Side-chain edits to a minibinder against a peptidase M41 domain-containing protein

The binder covered a helical face and an adjoining loop of a peptidase M41 domain-containing protein, a surface that mixes hydrophobic patches with polar and charged side chains. All structures and binding outcomes here were computed, and none came from an assay.

Target sequence: MRKELTAYHEAGHAVMALLMGRSVQKVSIIPSQNRLGAVTIQKGRSKQVQDKLEAEMLILLAGMAAEGRISGQYNLQGAAQDLRMTEKLAMSRAGNARQATKLIHKMLDKTQHLLSSKGTWAAVKAIAKELLEHESISGRAAKHHLELAQSKS

Starting binder, 88 residues: KKKKKKDDDDDDEEEEELFSEAFSIFIRLYLAVDGFLGQIKKLADDDDADDDDLDKPVNFFVKQLESELEQAAQLFQRFHAFRNKNRR

A model of the two together, with the target as the first chain:
């Protein structure tokens, strides 16, 4: 169960990064080995997220959100670094703690919504399964899982 | 006679870190409550749920709160030390 939760956490990050138009070089069950590349120009991209700061917060929150969908609970300690970065981004946009809190809540709601679509969640599950079997996969394999899952929805 | 002239830059950085850590504790508490309320709503909507189904969510929530309260107590100790250093 713990290894499975970690796999979902990392798959959540990877899928959200792909949705936000970032390149993904490697996805690993070991967080320090994950590799998200530089911004990639996206053609035909949805208008869901156009703001780079918003995209970063969605990617940061996606690990905790994906893990939470499996466990039923937020692993706040396991997400501490992601949350710390999210807090900095939200404070930079909102300018005070109250508004930053509202922004984080809104971003978490949006993260949950994006992950809940059938195609997106199927991709998260597929990638998590690969991570459990192989410990890591290439970014191309992760992107293929997302494209395949979206074509079936 | 001043004993520590160079502390001003370190004090500014430490003060910012203290406030940032306080905000981080608050955010984790906020998310703990939000997550717990989500679990309670789920159980309220589940006709098959029984009294035992609450034990795990409640125990997990209490542990989250205890962890954050312990961190808040540690933060208070650091704030107290910071205040004492700057009151000399």
């Amino acid at each position: 169960m713990r290894k499975e939760l970690t796999a979902y956490h990392e798959a959540g990050h990877a899928v959200m990064a792909l949705l936000m138009g970032r390149s993904v070089q490697k996805v690993s069950i070991i967080p320090s080995q994950n590799r998200l590349g530089a911004v990639t120009i996206q053609k035909g991209r949805s208008k869901q997220v156009q703001d780079k700061l918003e995209a970063e917060m969605l990617i940061l929150l996606a690990g905790m959100a994906a893990e939470g969908r499996i466990s039923g609970q937020y692993n706040l300690q396991g997400a501490a670094q992601d949350l710390r970065m999210t807090e900095k981004l939200a404070m930079s946009r909102a300018g005070n703690a109250r508004q930053a809190t509202k922004l984080i809540h809104k971003m978490l709601d949006k993260t949950q919504h994006l992950l809940s679509s059938k195609g997106t969640w199927a991709a998260v599950k597929a990638i998590a399964k690969e991570l459990l079997e192989h410990e890591s996969i290439s970014g191309r394999a992760a992107k293929h899982h997302l494209e395949l899952a979206q074509s079936k929805s | 006679k001043k004993k520590k002239k160079k502390d001003d830059d370190d004090d500014d950085e430490e003060e910012e870190e203290l406030f940032s850590e306080a905000f981080s504790i608050f955010i984790r508490l906020y998310l703990a409550v939000d997550g717990f309320l989500g679990q309670i709503k789920k159980l309220a909507d589940d006709d098959d749920a029984d009294d035992d189904d609450l034990d795990k969510p409640v125990n997990f929530f209490v542990k989250q709160l205890e962890s954050e309260l312990e961190q808040a107590a540690q933060l208070f100790q650091r704030f107290h030390a910071f205040r004492n250093k700057n009151r000399r």

On the binder's first helix, Phe23 lay against the target's Glu87, Met91, Ala97 and Ala100, and Ser24 hydrogen-bonded to Glu87. Further along, Leu31 met the target's Leu76 and Leu83. The second helix ran beside the target's loop, where binder Gln64 hydrogen-bonded to the backbone of Tyr74. Each trial edited the baseline, meaning the best design so far.

The first trial made Ile27Val and Gln39Arg, and the mutant was predicted to bind about as well as the baseline, so neither was kept. The shorter valine still touched the target's Glu87 and Ile104 but no longer reached Thr101. Arg39 traded a hydrogen bond to the target's Gly72 backbone for one to Gln73, plausibly an even exchange.

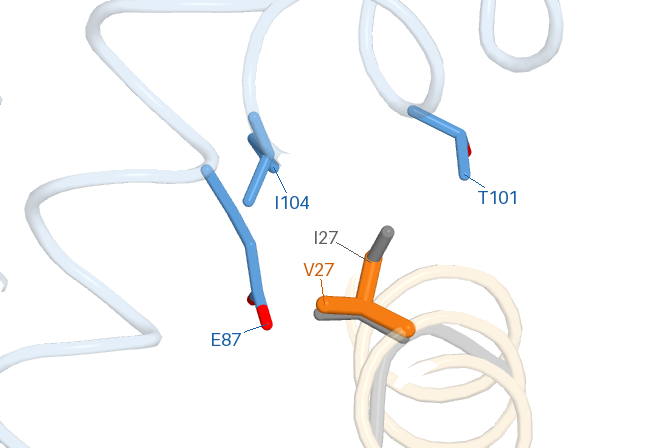
Ile27Val near Glu87, Thr101 and Ile104, with the old side chain gray, the new one orange and target residues blue. Throughout, dashed lines are the polar contacts of just the one model drawn; the text goes by what most predictions agree on, which may be fewer bonds.

Had Phe26Met and Arg28His been adopted, the target would have been held more weakly, by prediction. Position 26 shifted from the target's Thr101 to Ala97. Arg28 had rested on the target's Leu76, whereas the shorter histidine only grazed Leu76, Leu83 and Glu87. Either change could have loosened the fit.

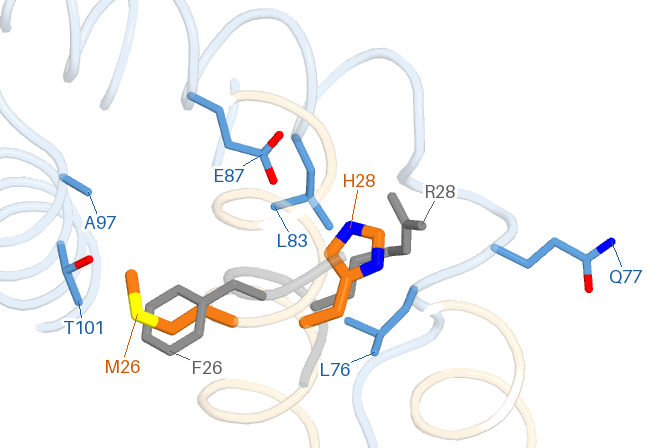
Arg28His and Phe26Met with the target's Leu76, Glu87, Ala97 and Thr101.

Here's what Phe26Lys, Arg28Lys and Phe60Glu did in the model: they lowered affinity sharply. No reliable bound arrangement emerged, leaving no new contacts to read. The original side chains had leaned on the target's Thr101, Leu76 and Gln73, respectively, and replacing both aromatic rings with charges may have cost too much nonpolar contact.

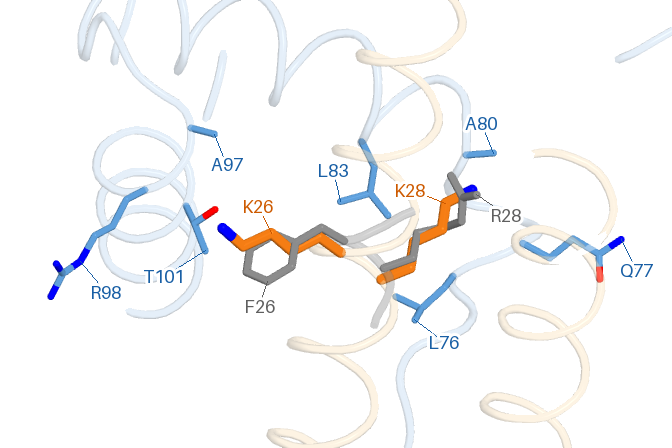
Arg28Lys and Phe26Lys with the target's Leu76, Leu83, Ala97 and Thr101.

For Phe23Leu with Asp55Lys, our model estimated greatly diminished binding and could not place the binder with confidence. Asp55 had made no lasting target contact, while Phe23 had filled the patch around the target's Met91. That made the smaller leucine a suspect, though the charge reversal could also have mattered.

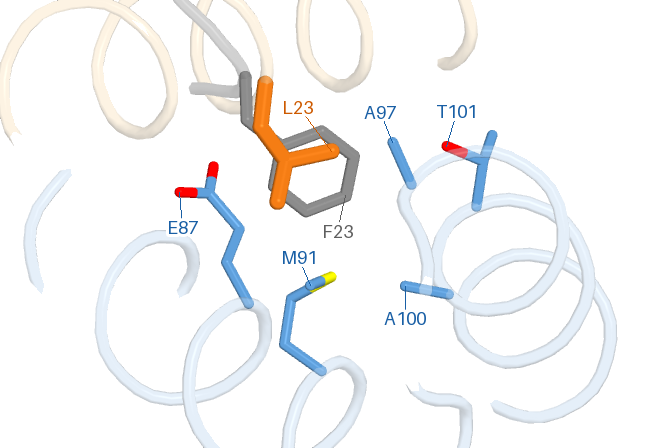
Phe23Leu with the target's Glu87, Met91, Ala97 and Ala100.

The mutant carrying Glu17Asp, Arg28His and Lys56Tyr was expected to bind far less avidly than the baseline, and its placement was uncertain. Glu17 had no stable contact, Lys56 had only brushed the target's Gln73, and Arg28 had lain on Leu76. Those modest contacts did not explain so large a drop.

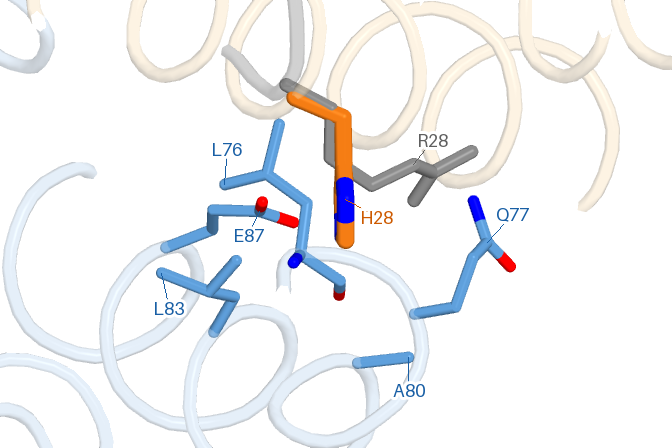
Arg28His, laid onto the baseline's pose, near the target's Leu76, Leu83 and Glu87.

With Phe23Trp and Tyr30Phe in place, the predicted hold on the target was much weaker, again without a dependable pose. Tryptophan may have been too bulky for the site around the target's Met91. Tyr30 had touched the target's Thr101 and hydrogen-bonded to His105, and phenylalanine lacks the hydroxyl for that bond.

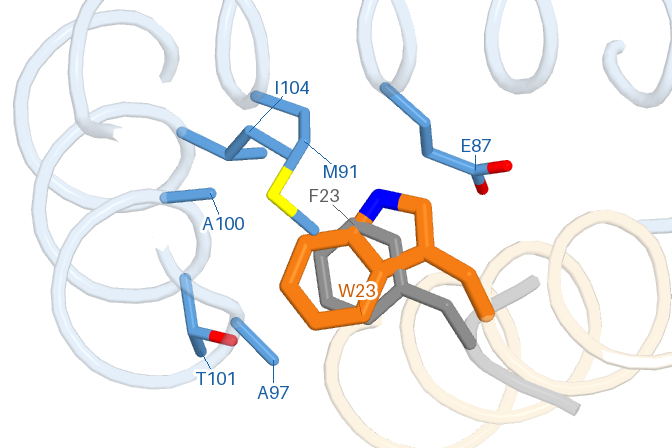
Phe23Trp, laid onto the baseline's pose, near the target's Met91, Ala97 and Ala100.

Together, Arg28His, Gln39His and Glu68Arg lowered computed affinity steeply, and the binder found no convincing position. Besides altering the contact with the target's Leu76, the edits removed the side chains that had hydrogen-bonded to its Gly72 backbone and Gln77. Disturbing several points along the loop at once may have been too much.

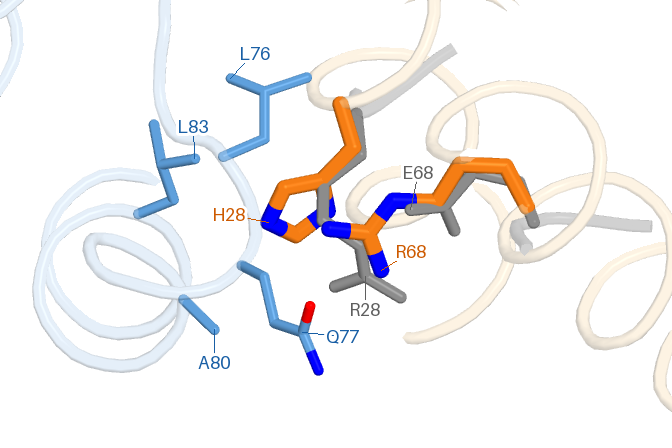
Arg28His and Glu68Arg with the target's Leu76, Gln77, Ala80 and Leu83.

Our model estimated that Ile27Val with Tyr30Ser boosted binding, and both were carried into a new baseline. Val27 kept the target's Glu87 and Ile104, and Ser30 preserved the hydrogen bond to His105, while both let go of Thr101. Smaller side chains may have let the helix seat more comfortably. The valine's earlier neutral pairing pointed toward the serine, but neither was tested alone.

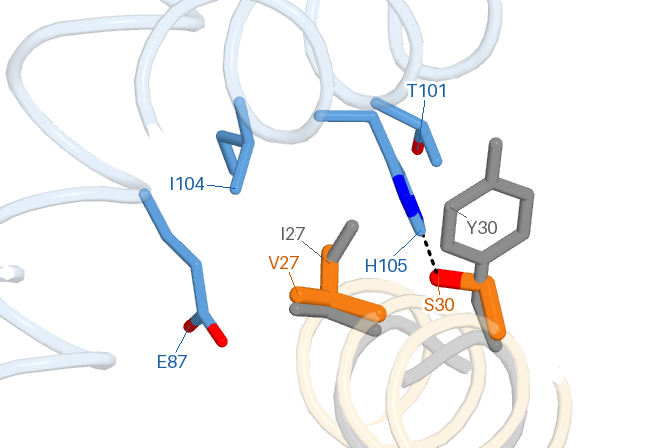
Ile27Val and Tyr30Ser with the target's Glu87, Thr101, Ile104 and His105.

The Arg28Gly and Phe60Met mutant was predicted to bind less avidly than this baseline. Arg28 had sat near the target's like-charged Arg84, and glycine removed that repulsion but also most of the contact with Leu76. Glycine tends to destabilize helices too. Met60 stayed against the target's Gln73, so position 28 seemed the likelier cause.

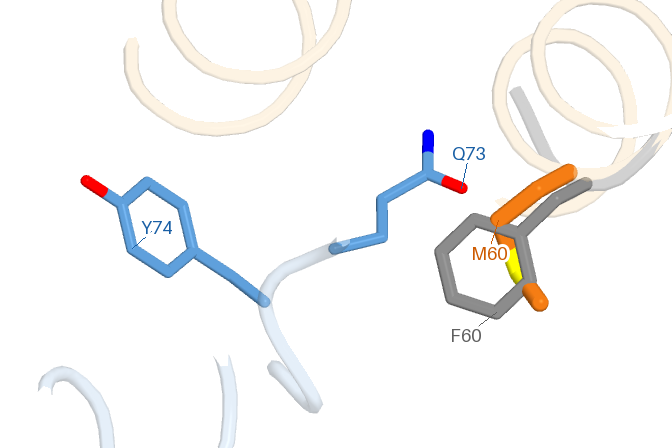
Phe60Met with the target's Gln73 and Tyr74.

Had Leu31Ile and Phe60Thr been adopted, the target would have been held about equally tightly in the model, so the baseline stayed. Ile31 kept the target's Leu76 and exchanged Leu83 and His105 for Met64, Tyr74 and Leu108, still a hydrophobic setting. Thr60 added a hydrogen bond to the target's Gln73, while binder Gln39 lost its packing against Gly72. Gains and losses apparently balanced.

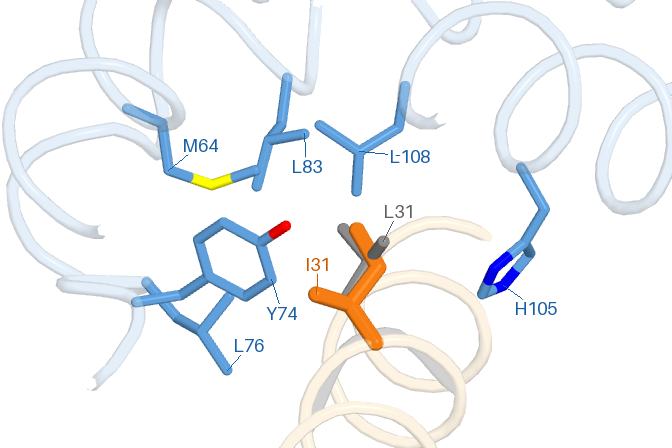
Leu31Ile with the target's Met64, Tyr74, Leu76, Leu83, His105 and Leu108.

Here's what Phe23Ile and Gly35Met did: they lowered predicted affinity. Ile23 retained the target's Met91 and Ala97 but fell short of Glu87 and Ala100. Where glycine had hardly met the target's Tyr74, methionine pressed on Gln73 and Tyr74, yet binder Gln64 lost its bond to the Tyr74 backbone. An underfilled patch, a crowded loop or both could have been responsible.

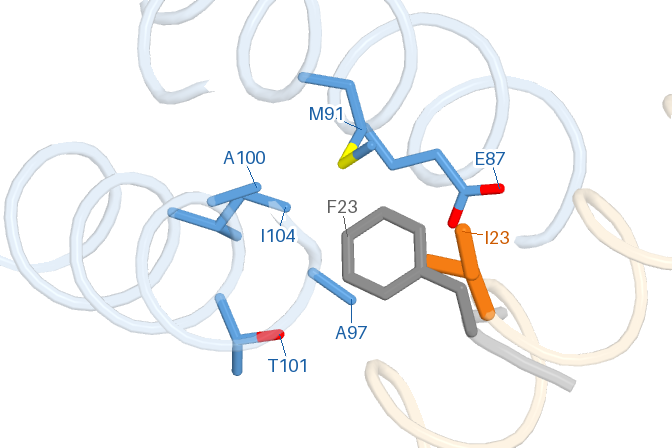
Phe23Ile with the target's Glu87, Met91, Ala97 and Ala100.

For Arg28Ile, Lys56Val and Phe60His, our model estimated diminished binding. Ile28 stayed on the target's Leu76, and Val56 gave up a faint touch on Gln73. His60 gained hydrogen bonds to the target's Gln73 and Tyr74 backbone, although binder Gln39 slipped off Gly72. The contacts offered no clear explanation, but isoleucine and valine both favor helices less than the residues they replaced.

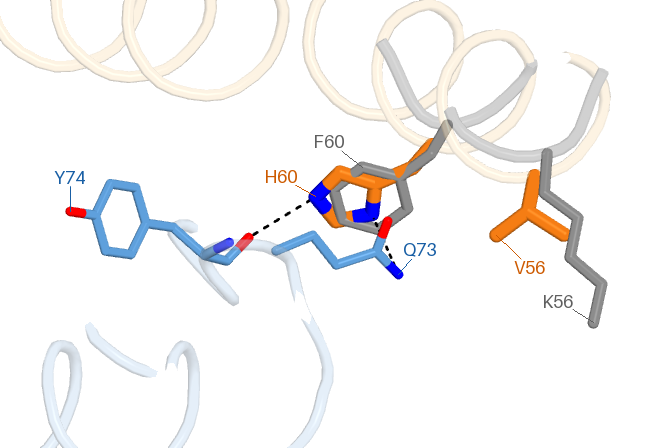
Phe60His and Lys56Val with the target's Gln73 and Tyr74.

The Phe23Leu and Arg28Phe mutant was expected to bind less avidly than the baseline. Phe28 spread over the target's Leu76, Ala80 and Leu83, but Leu23, like isoleucine before it, lost Glu87 and Ala100. Every replacement of Phe23 had come with weaker predicted binding, suggesting that the ring fitted particularly well, although other edits always accompanied it.

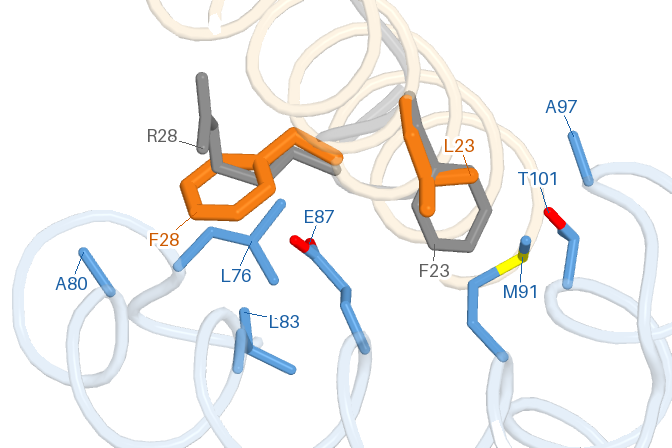
Phe23Leu and Arg28Phe with the target's Leu76, Leu83, Glu87, Met91 and Ala97.

With Arg28His, Asp34Arg and Gln39Lys, the target was predicted to be held more tightly, and all three entered the baseline. Asp34 had only skimmed the target's Tyr74, His105 and Leu108. Arginine lay along them, hydrogen-bonded to His105 (including its backbone) and Gln112, and formed a salt bridge with Asp109. A long, positive side chain suited that hydrophobic stretch ending in an acid.

His28 left the target's Leu76 and hydrogen-bonded to Glu87, without arginine's repulsion from Arg84. Lys39 stayed against the target's Gly72 and Gln73 but lost the backbone bond, while the backbone of binder Pro57 gained a bond to Gln73. Arg34 looked like the main contributor, since His28 had appeared in several weaker designs, but no variant isolated it.

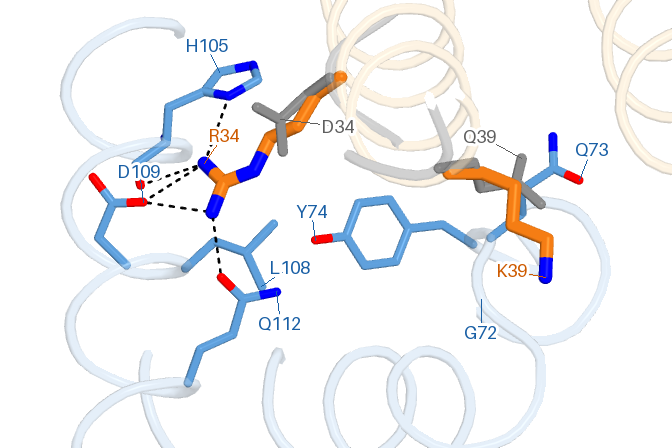
Asp34Arg and Gln39Lys with the target's Gly72, Gln73, Tyr74, His105, Leu108, Asp109 and Gln112.

Phe26Met and Lys42Arg left computed affinity essentially unchanged and were not kept. Methionine again moved from the target's Thr101 to Ala97, while Arg42 reached the Gly72 backbone where lysine had no steady partner. Either both mattered little or the new hydrogen bond offset a small loss.

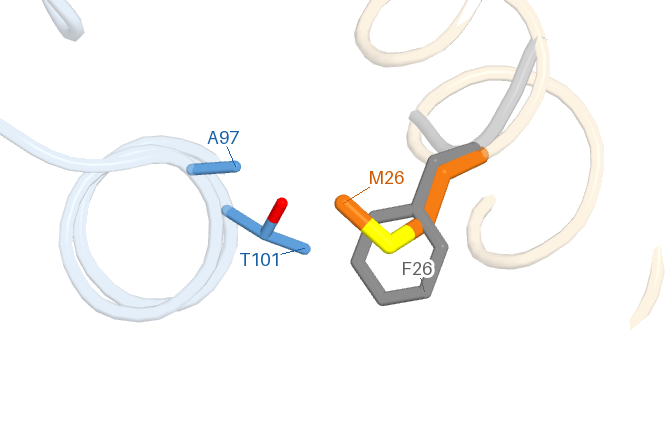
Phe26Met with the target's Ala97 and Thr101.

The best design overall carried Ile27Val, Arg28His, Tyr30Ser, Asp34Arg and Gln39Lys. It had a confidently modelled interface and was predicted to bind better than the start.

Final binder: KKKKKKDDDDDDEEEEELFSEAFSIFVHLSLAVRGFLGKIKKLADDDDADDDDLDKPVNFFVKQLESELEQAAQLFQRFHAFRNKNRR

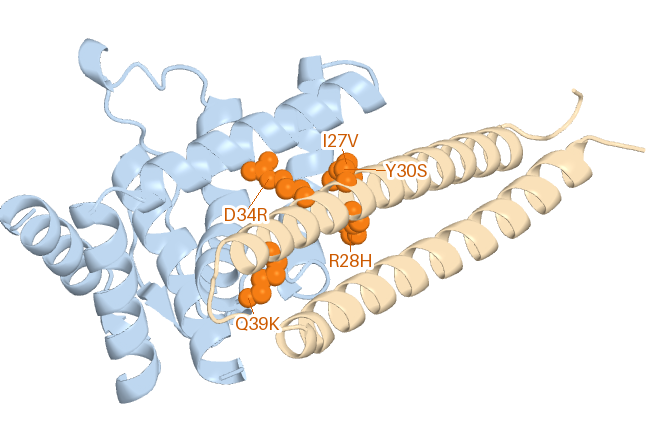
The final complex, with the target pale blue, the binder pale orange and side chains that differ from the start as orange spheres.

For this target, the predictions favored a first helix with phenylalanine at 23 on the Met91 patch and an aliphatic residue at 31 against Leu76. They favored compact side chains between those anchors: valine at 27 by the target's Ile104, and serine at 30 bonding to His105. Binder Ser24 and His28 supplied hydrogen bonds to the target's Glu87, and arginine at 34 spanned Tyr74 and Leu108 to reach Asp109 and Gln112. Along the target's loop, binder Gln64 held the Tyr74 backbone, while positions 39 and 60 accepted some variation.

The predictions argued against resizing Phe23, putting charges at 26 and 60 together, and using glycine at 28 or bulk at 35, with the caution that each came alongside other edits. Extra hydrogen bonds or packing in one spot did not reliably improve predicted binding when contacts slipped elsewhere.